How a Nanobody Meets a Bacterial Virulence Factor Domain Protein

The target is a virulence factor domain-containing protein from bacteria, and the binder is a nanobody of 126 residues. Residues are numbered sequentially along each chain as shown.

Target sequence: MQEFLARISQRRAASRSGRLRGSGILTRYQILYWKTVPAQVKVFPESGRPLTRLMPDRFQAEIDRMAMEQGLAGTDDYLNQWQWTAKLERSGNPAQVLEALIQELEAEWNSRSSE

Starting nanobody: QVQLVESGGGLVQAGGSLRLSCAASGNIDDALGYGWYRQTPGSQRELVATIINPHDFRAGNTNYVDSVKGRFTISGDNAKNTVYLQMSSLKPEDTAVYYCNLYLAGYGPRSGYNYWGQGTQVTVSS

The predicted pose of the binder on its target:
């Protein structure tokens, strides 16, 4: 679990580090996972409360299927699988970052399914 | 730092209802969710109900132990940073101390950043 989140954070941080600072607004964000399934994206505007968006319903359905299959439903072990990534940054305003992240996470998930 | 205060416990007859409240104070921006647990003397705490995503309860994932499904409902009020447990059709077996838990999983699994309240007694008489 932590190795997965560490690899995701390193990969996304490395991708950002090659960009020029003069390209516009940076928005901080986190991704919520249950095991390796993305569930939620949170972004942090310069002011105001964080904004969150759930992944499409099929992601929660997959989490529920896995939890039942693994005997985790209704246990502390189910709760222990929920983890946020480290806070990361990318170019764009909060709305742009939310939309881009949702689309990227869906594409990454779909590519895992079509192997 | 987060503090949790439970309230709403008490004595009720079997078949009755109670509503437990858990008010959170402090910074909960990184909260994963809330849980309600219960414990009787000589036993380990039992998970009763959870809600993930306390900042938007409409979209939160709820889960219940089988013995309370259909009788207990977890909900919340984002404006008050408060989670509730509505208990209906209460049975003597529901007698326990009920604890609220706030889980902050953003620092890793089993990180020790979870917060617990002091508990509220629920006693169901026959």

Every structure and outcome below is computed, not measured: plausible, but untested.

In the starting model, the nanobody covers a largely greasy patch. Its Leu32 (CDR1) packs against the target's Leu32 and Trp82, and its Ile52 (CDR2) also rests on Trp82. Thr50 (CDR2) and Tyr103 (CDR3) both pack on the target's Leu79. Around this core, binder Ala59 meets target Leu54, binder Asn53 meets Gln40, and binder Asn61 meets Gln60. Framework residues join in: Tyr37 hydrogen-bonds to Asp76, and Leu47 packs on Gly74 and Thr75. Each mutant below is compared with the parent, meaning the best design so far.

1. The first mutant puts valine in place of Tyr107 in CDR3. Predicted binding is unchanged, so the starting design remains the parent. Tyr107 has no steady partner on the target, and Val107 only grazes Gln30, Trp84, Thr85 and Ala86. Removing the large aromatic ring probably costs little because it was not holding anything.

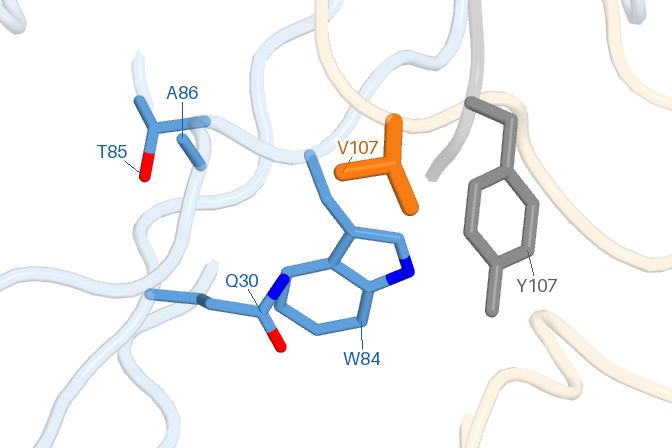
Valine in place of Tyr107, with the old side chain in gray, the new one in orange and target residues Gln30, Trp84, Thr85 and Ala86 in blue. In every panel, a dashed line is a polar contact in that particular model; only those that persist from model to model count as bonds in the text.

2. This mutant combines four swaps: asparagine in place of Asp30, leucine in place of Ile52, histidine in place of Tyr103 and, again, valine in place of Tyr107. It is expected to be a stronger binder and becomes the parent. The whole pose shifts. His103 now hydrogen-bonds through its side chain to the backbone of target Leu79, where Tyr103 had packed, and Val107 packs on Trp84. Ala105 gains packing on Trp82, while the backbone of Gly108 bonds to Gln83 and to the backbone of Trp84. In exchange, binder Leu32, Ala59 and Asn61 lose contacts with target Leu32, Leu54 and Gln60. Valine alone made no difference in the starting design, but the credit cannot be divided further among the swaps.

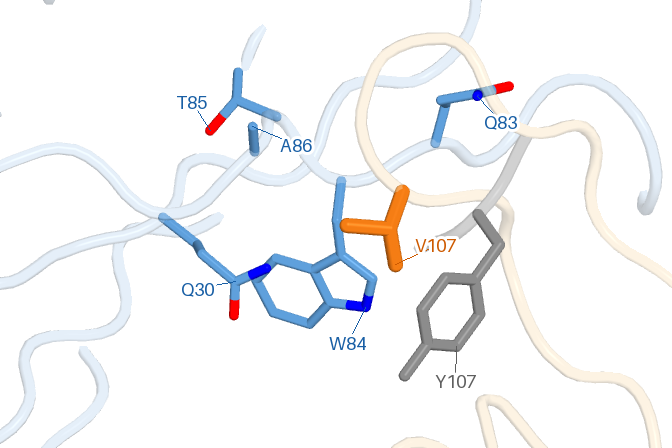
Valine in place of Tyr107 within the four-swap mutant, shown near target residues Gln30, Gln83, Trp84, Thr85 and Ala86.

3. Next comes proline in place of Asp56 in CDR2. Predicted binding is unchanged, and the parent stays. The backbone of Asp56 hydrogen-bonds to target Gln40; Pro56 loses that bond and merely brushes Thr52. The bond therefore seems to contribute little by itself in this model.

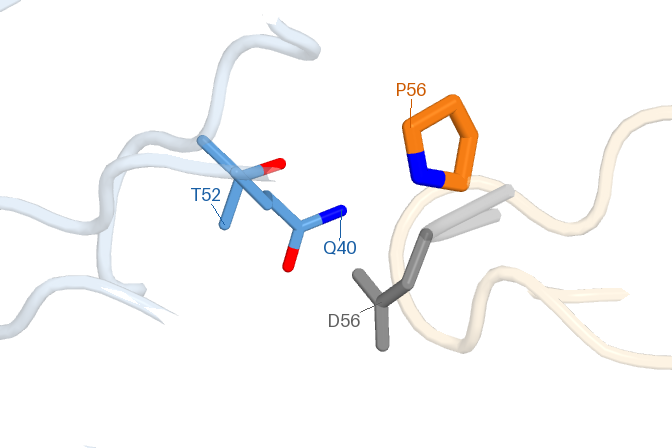
Proline in place of Asp56, shown with target residues Gln40 and Thr52.

4. Here glycine takes the place of Ala105 in CDR3. The mutant is expected to be a much weaker binder and is set aside. Ala105 packs on Trp82, but the model offers no trustworthy placement for the glycine version, so its contacts cannot be compared. Loss of the small nonpolar side chain facing Trp82 may be part of the cause.

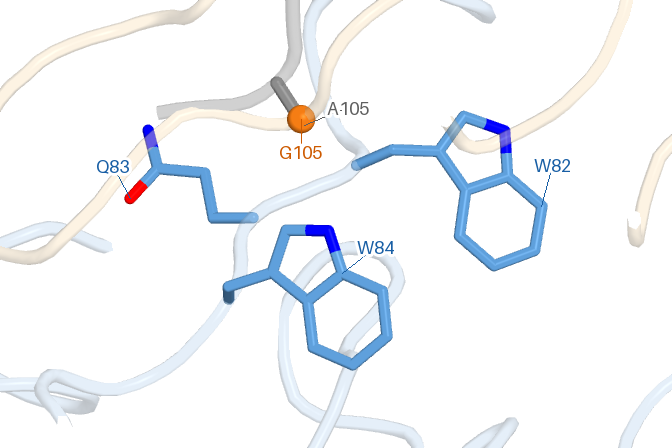
Glycine in place of Ala105, shown with target residues Trp82, Gln83 and Trp84.

5. Four swaps arrive together: threonine in place of His55, asparagine in place of Asp56, aspartate in place of Gly106 and leucine in place of Val107. Predicted binding is greatly reduced, and the parent is kept. In that parent, the backbones of Gly106 and target Trp84 hydrogen-bond to each other, the backbone of Asp56 bonds to Gln40, and Val107 packs on Trp84; His55 has no steady contact. The mutant's placement is too uncertain to show which of these is lost, and the group result cannot single out one swap.

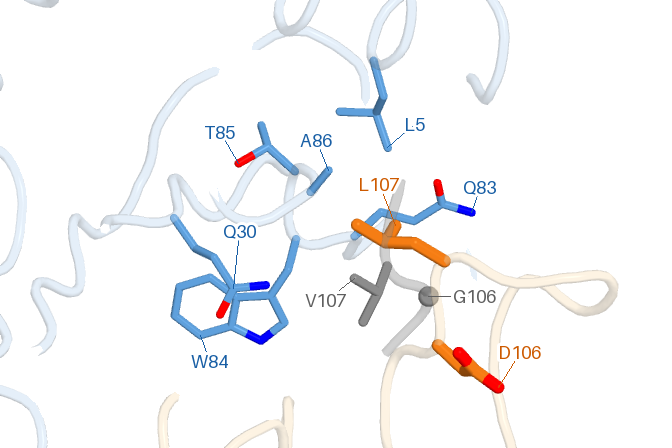
Leucine in place of Val107 and aspartate in place of Gly106, shown with target residues Leu5, Gln30, Gln83, Trp84, Thr85 and Ala86.

6. Leucine now replaces Pro54 in CDR2. This mutant is expected to be a much stronger binder and becomes the parent. Pro54 touches nothing steadily, whereas Leu54 packs on target Trp82 and its backbone hydrogen-bonds to Gln40. Neighboring His55 also gains a hydrogen bond to Thr52 and packing on the target's own Leu54. A flexible, greasy side chain likely suits this nonpolar surface.

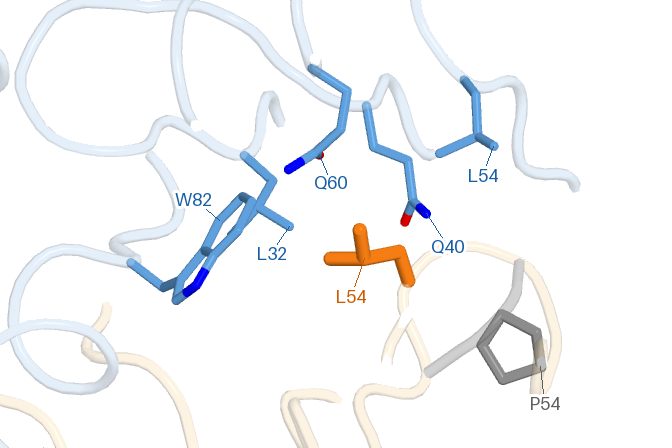
Leucine in place of Pro54, with the old binder laid onto the new pose, near target residues Leu32, Gln40, Leu54, Gln60 and Trp82.

7. The next swap is tyrosine in place of Gly106 in CDR3. Predicted binding falls sharply, and the parent is unchanged. Gly106 meets the target through a backbone-to-backbone hydrogen bond with Trp84. The tyrosine version has no reliable modelled placement, but a bulky side chain probably does not fit where glycine had none.

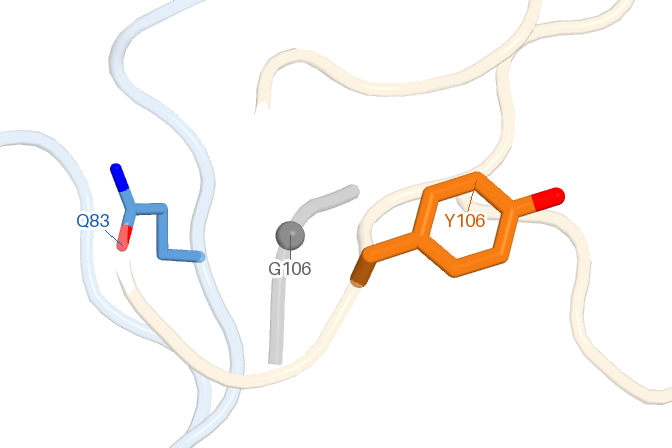
Tyrosine in place of Gly106, shown with target residue Gln83.

8. Threonine in place of Gly108, also in CDR3, is expected to make a much weaker binder, so this mutant is not carried forward. The backbone of Gly108 bonds to Gln83 and to the backbone of Trp84. Once more the model cannot settle on a pose; added side-chain bulk may disturb this close backbone pairing.

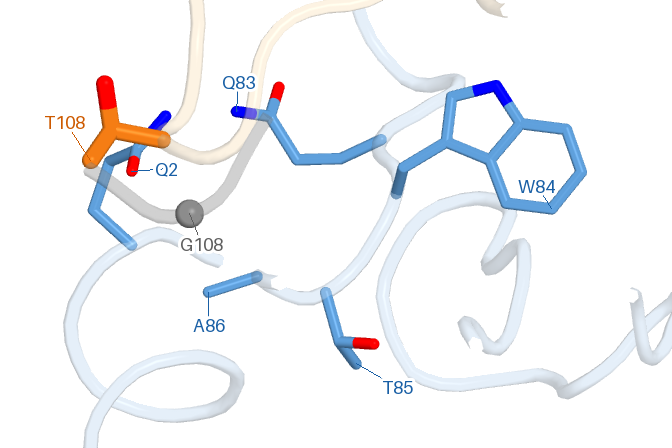
Threonine in place of Gly108, with the variant laid onto the earlier design's pose, near target residues Gln2, Gln83, Trp84, Thr85 and Ala86.

9. This mutant has arginine in place of Asn30, proline in place of Gly106, methionine in place of Val107 and alanine in place of Pro109. Predicted binding is far lower, and the parent stands. Asn30 and Val107 both pack on target Trp84, Gly106 pairs with its backbone, and Pro109 only skims Gln2. No dependable pose shows what replaces those contacts. Changing Gly106 is a plausible contributor, given the tyrosine result, but the other swaps cannot be cleared or blamed.

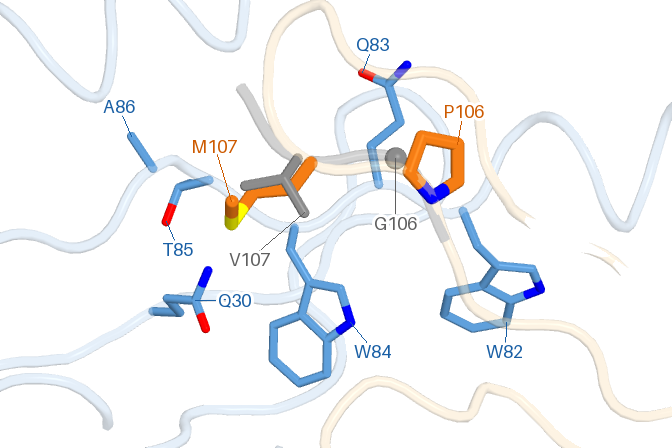
Methionine in place of Val107 and proline in place of Gly106, shown with target residues Gln30, Trp82, Gln83, Trp84, Thr85 and Ala86.

10. With glycine in place of Pro109, predicted binding is unchanged and the parent remains. Pro109 has only a faint contact with Gln2. The backbone of Gly109 hydrogen-bonds to both Gln2 and Gln83, but Gly108 gives up its own bond to Gln83. The gain and loss may roughly cancel.

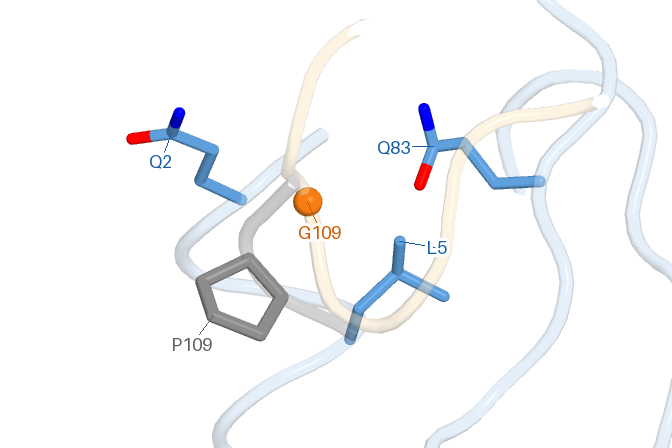
Glycine in place of Pro109, shown with target residues Gln2, Leu5 and Gln83.

11. Valine in place of the binder's Leu32, in CDR1, is expected to yield a stronger binder, and this mutant becomes the parent. Leu32 packs on Trp82 alone; Val32 packs on both Trp82 and the target's Leu32. Binder Leu54 also gains packing on target Leu54. The smaller nonpolar side chain probably lets the greasy surfaces settle together better.

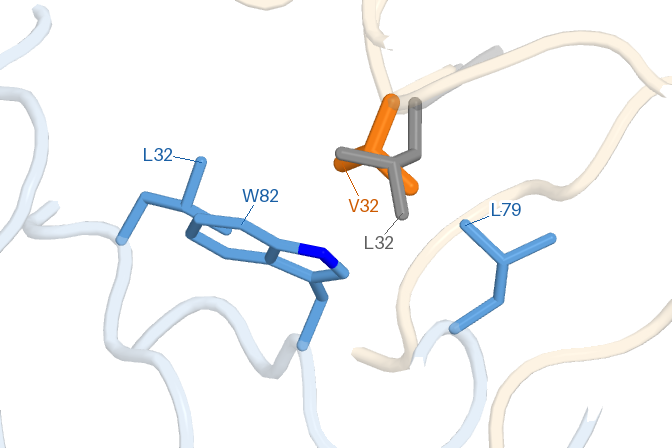
Valine in place of the binder's Leu32, shown with target residues Leu32, Leu79 and Trp82.

12. Four CDR3 swaps come next: asparagine in place of His103, threonine in place of Val107, valine in place of Arg110 and tyrosine in place of Gly112. Predicted binding drops heavily, and the parent is retained. There, His103 bonds to the backbone of Leu79 and packs on Leu79 and Asn80, Val107 packs on Trp84, and the backbone of Arg110 bonds to Gln83. Gly112 barely reaches Gln83. Without a confident pose for the mutant, the damage cannot be assigned to any one position.

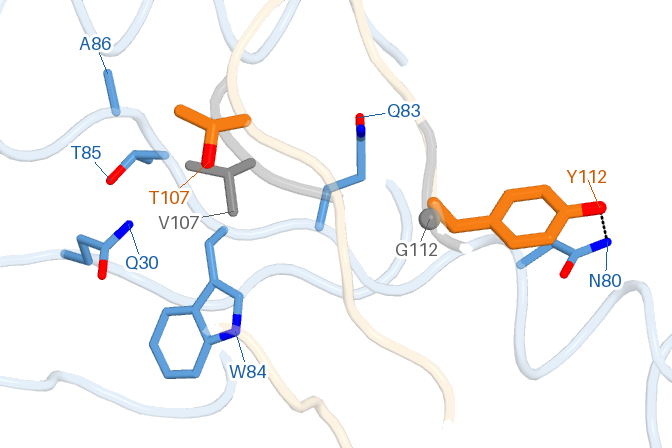
Threonine in place of Val107 and tyrosine in place of Gly112, shown with target residues Gln30, Asn80, Gln83, Trp84, Thr85 and Ala86.

13. Tyrosine in place of Arg110 leaves predicted binding unchanged, and the parent stays. Both residues make the same backbone hydrogen bond to Gln83. The side chain's charge therefore seems to matter little here.

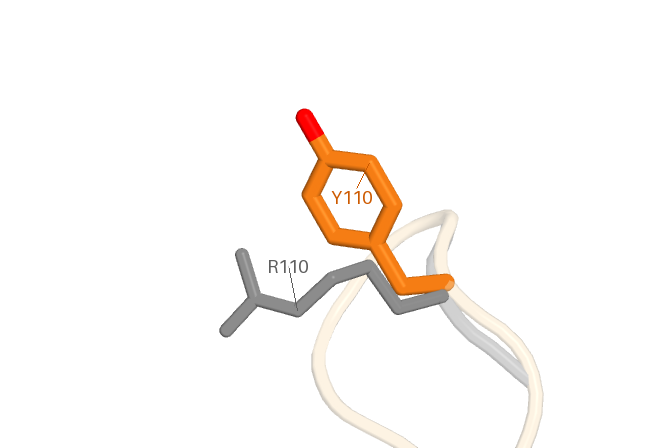
Tyrosine in place of Arg110, with no target residue close enough to be drawn.

14. Valine in place of Ala105 is expected to be a much weaker binder, and the parent is kept. Yet Val105 packs on Trp82, Gln83 and Trp84, and its backbone bonds to Trp84. Elsewhere, Asn30 exchanges packing on Trp84 for a hydrogen bond to Lys42, Val107 moves from Trp84 to Thr85 and Ala86, and Gly108 loses its bond to Gln83. The extra bulk may push neighbors out of place, though the contacts alone do not account for so large a drop.

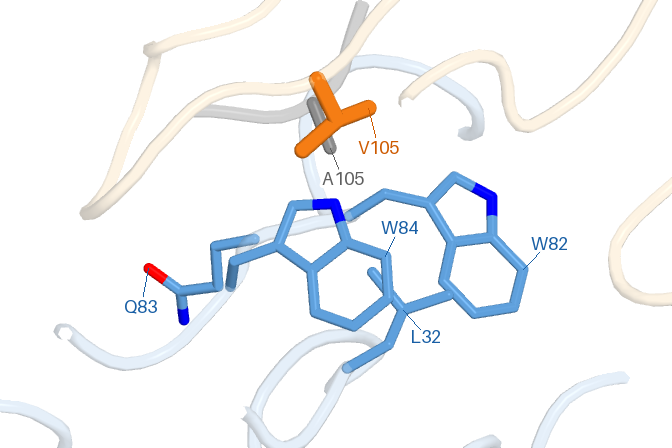
Valine in place of Ala105, shown with target residues Leu32, Trp82, Gln83 and Trp84.

15. Alanine in place of Gly33 in CDR1 gives improved predicted binding, and this mutant becomes the parent. Gly33 has no steady target contact, and Ala33 only grazes Leu79. That light touch is too little to explain the gain with any confidence.

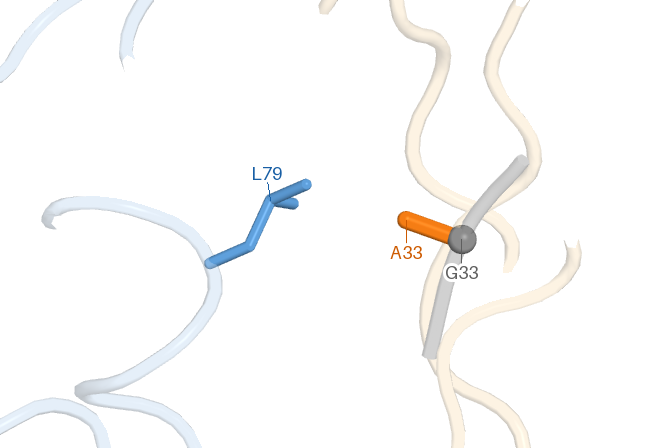
Alanine in place of Gly33, shown with target residue Leu79.

16. The last mutant joins glutamate in place of Arg58, isoleucine in place of Val107, glutamate in place of Gly108 and serine in place of Arg110. It is expected to be a much weaker binder, and the parent holds. Arg58 forms a salt bridge with Asp57; Glu58 makes no steady contact, as expected when two negative charges meet. Ile107 still packs on Trp84, but Glu108 and Ser110 lose the backbone bonds of the residues they replace, and Asn63 loses packing on Gly74. The individual shares remain unknown.

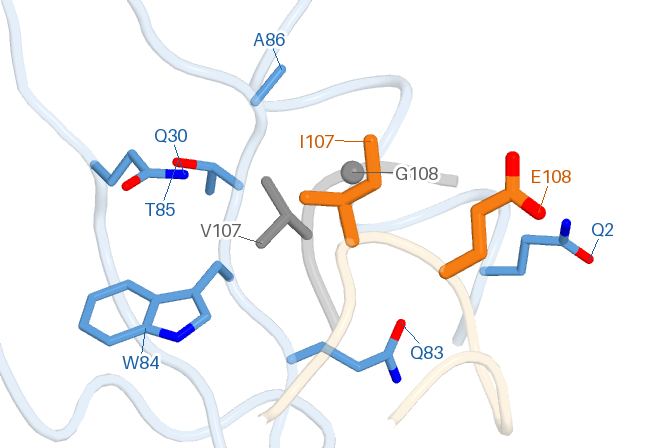
Isoleucine in place of Val107 and glutamate in place of Gly108, shown with target residues Gln2, Gln30, Gln83, Trp84, Thr85 and Ala86.

The overall best is therefore the parent carrying Ala33, predicted to bind far more strongly than the starting design.

Final nanobody: QVQLVESGGGLVQAGGSLRLSCAASGNIDNAVAYGWYRQTPGSQRELVATILNLHDFRAGNTNYVDSVKGRFTISGDNAKNTVYLQMSSLKPEDTAVYYCNLHLAGVGPRSGYNYWGQGTQVTVSS

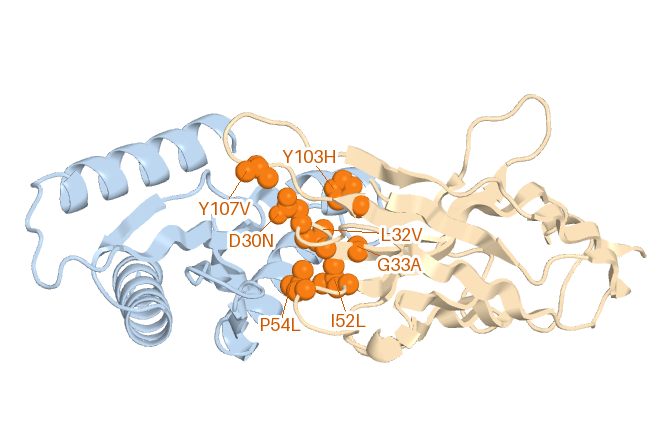
The whole final complex, with the target in pale blue, the binder in pale orange and the side chains that differ from the start as orange spheres.

The predictions favor a binder that lays compact, nonpolar side chains over the target's Trp82, Leu32 and Leu54. Binder positions 32 and 54 carry much of this surface, with valine and leucine respectively doing well. Position 105 appears to want alanine exactly: glycine and valine each fare much worse. At 106 and 108, glycine is the safe choice, since a single larger replacement at either is costly and the backbones there pair with Trp84.

Around that core, polar groups add anchors: His103 to the backbone of Leu79, His55 to Thr52, Tyr37 to Asp76, and a positive charge at 58 facing Asp57. Keeping them is sensible, although the changes tried at 103, 55 and 58 came only in groups. Val107 packs well on Trp84, but its worth is likewise not isolated in the final setting. Positions 56, 109 and 110 look more forgiving, as proline, glycine and tyrosine respectively leave predicted binding unchanged. The main things to avoid are bulk at the CDR3 glycines, any change of size at 105, and, more tentatively, negative charge near Asp57.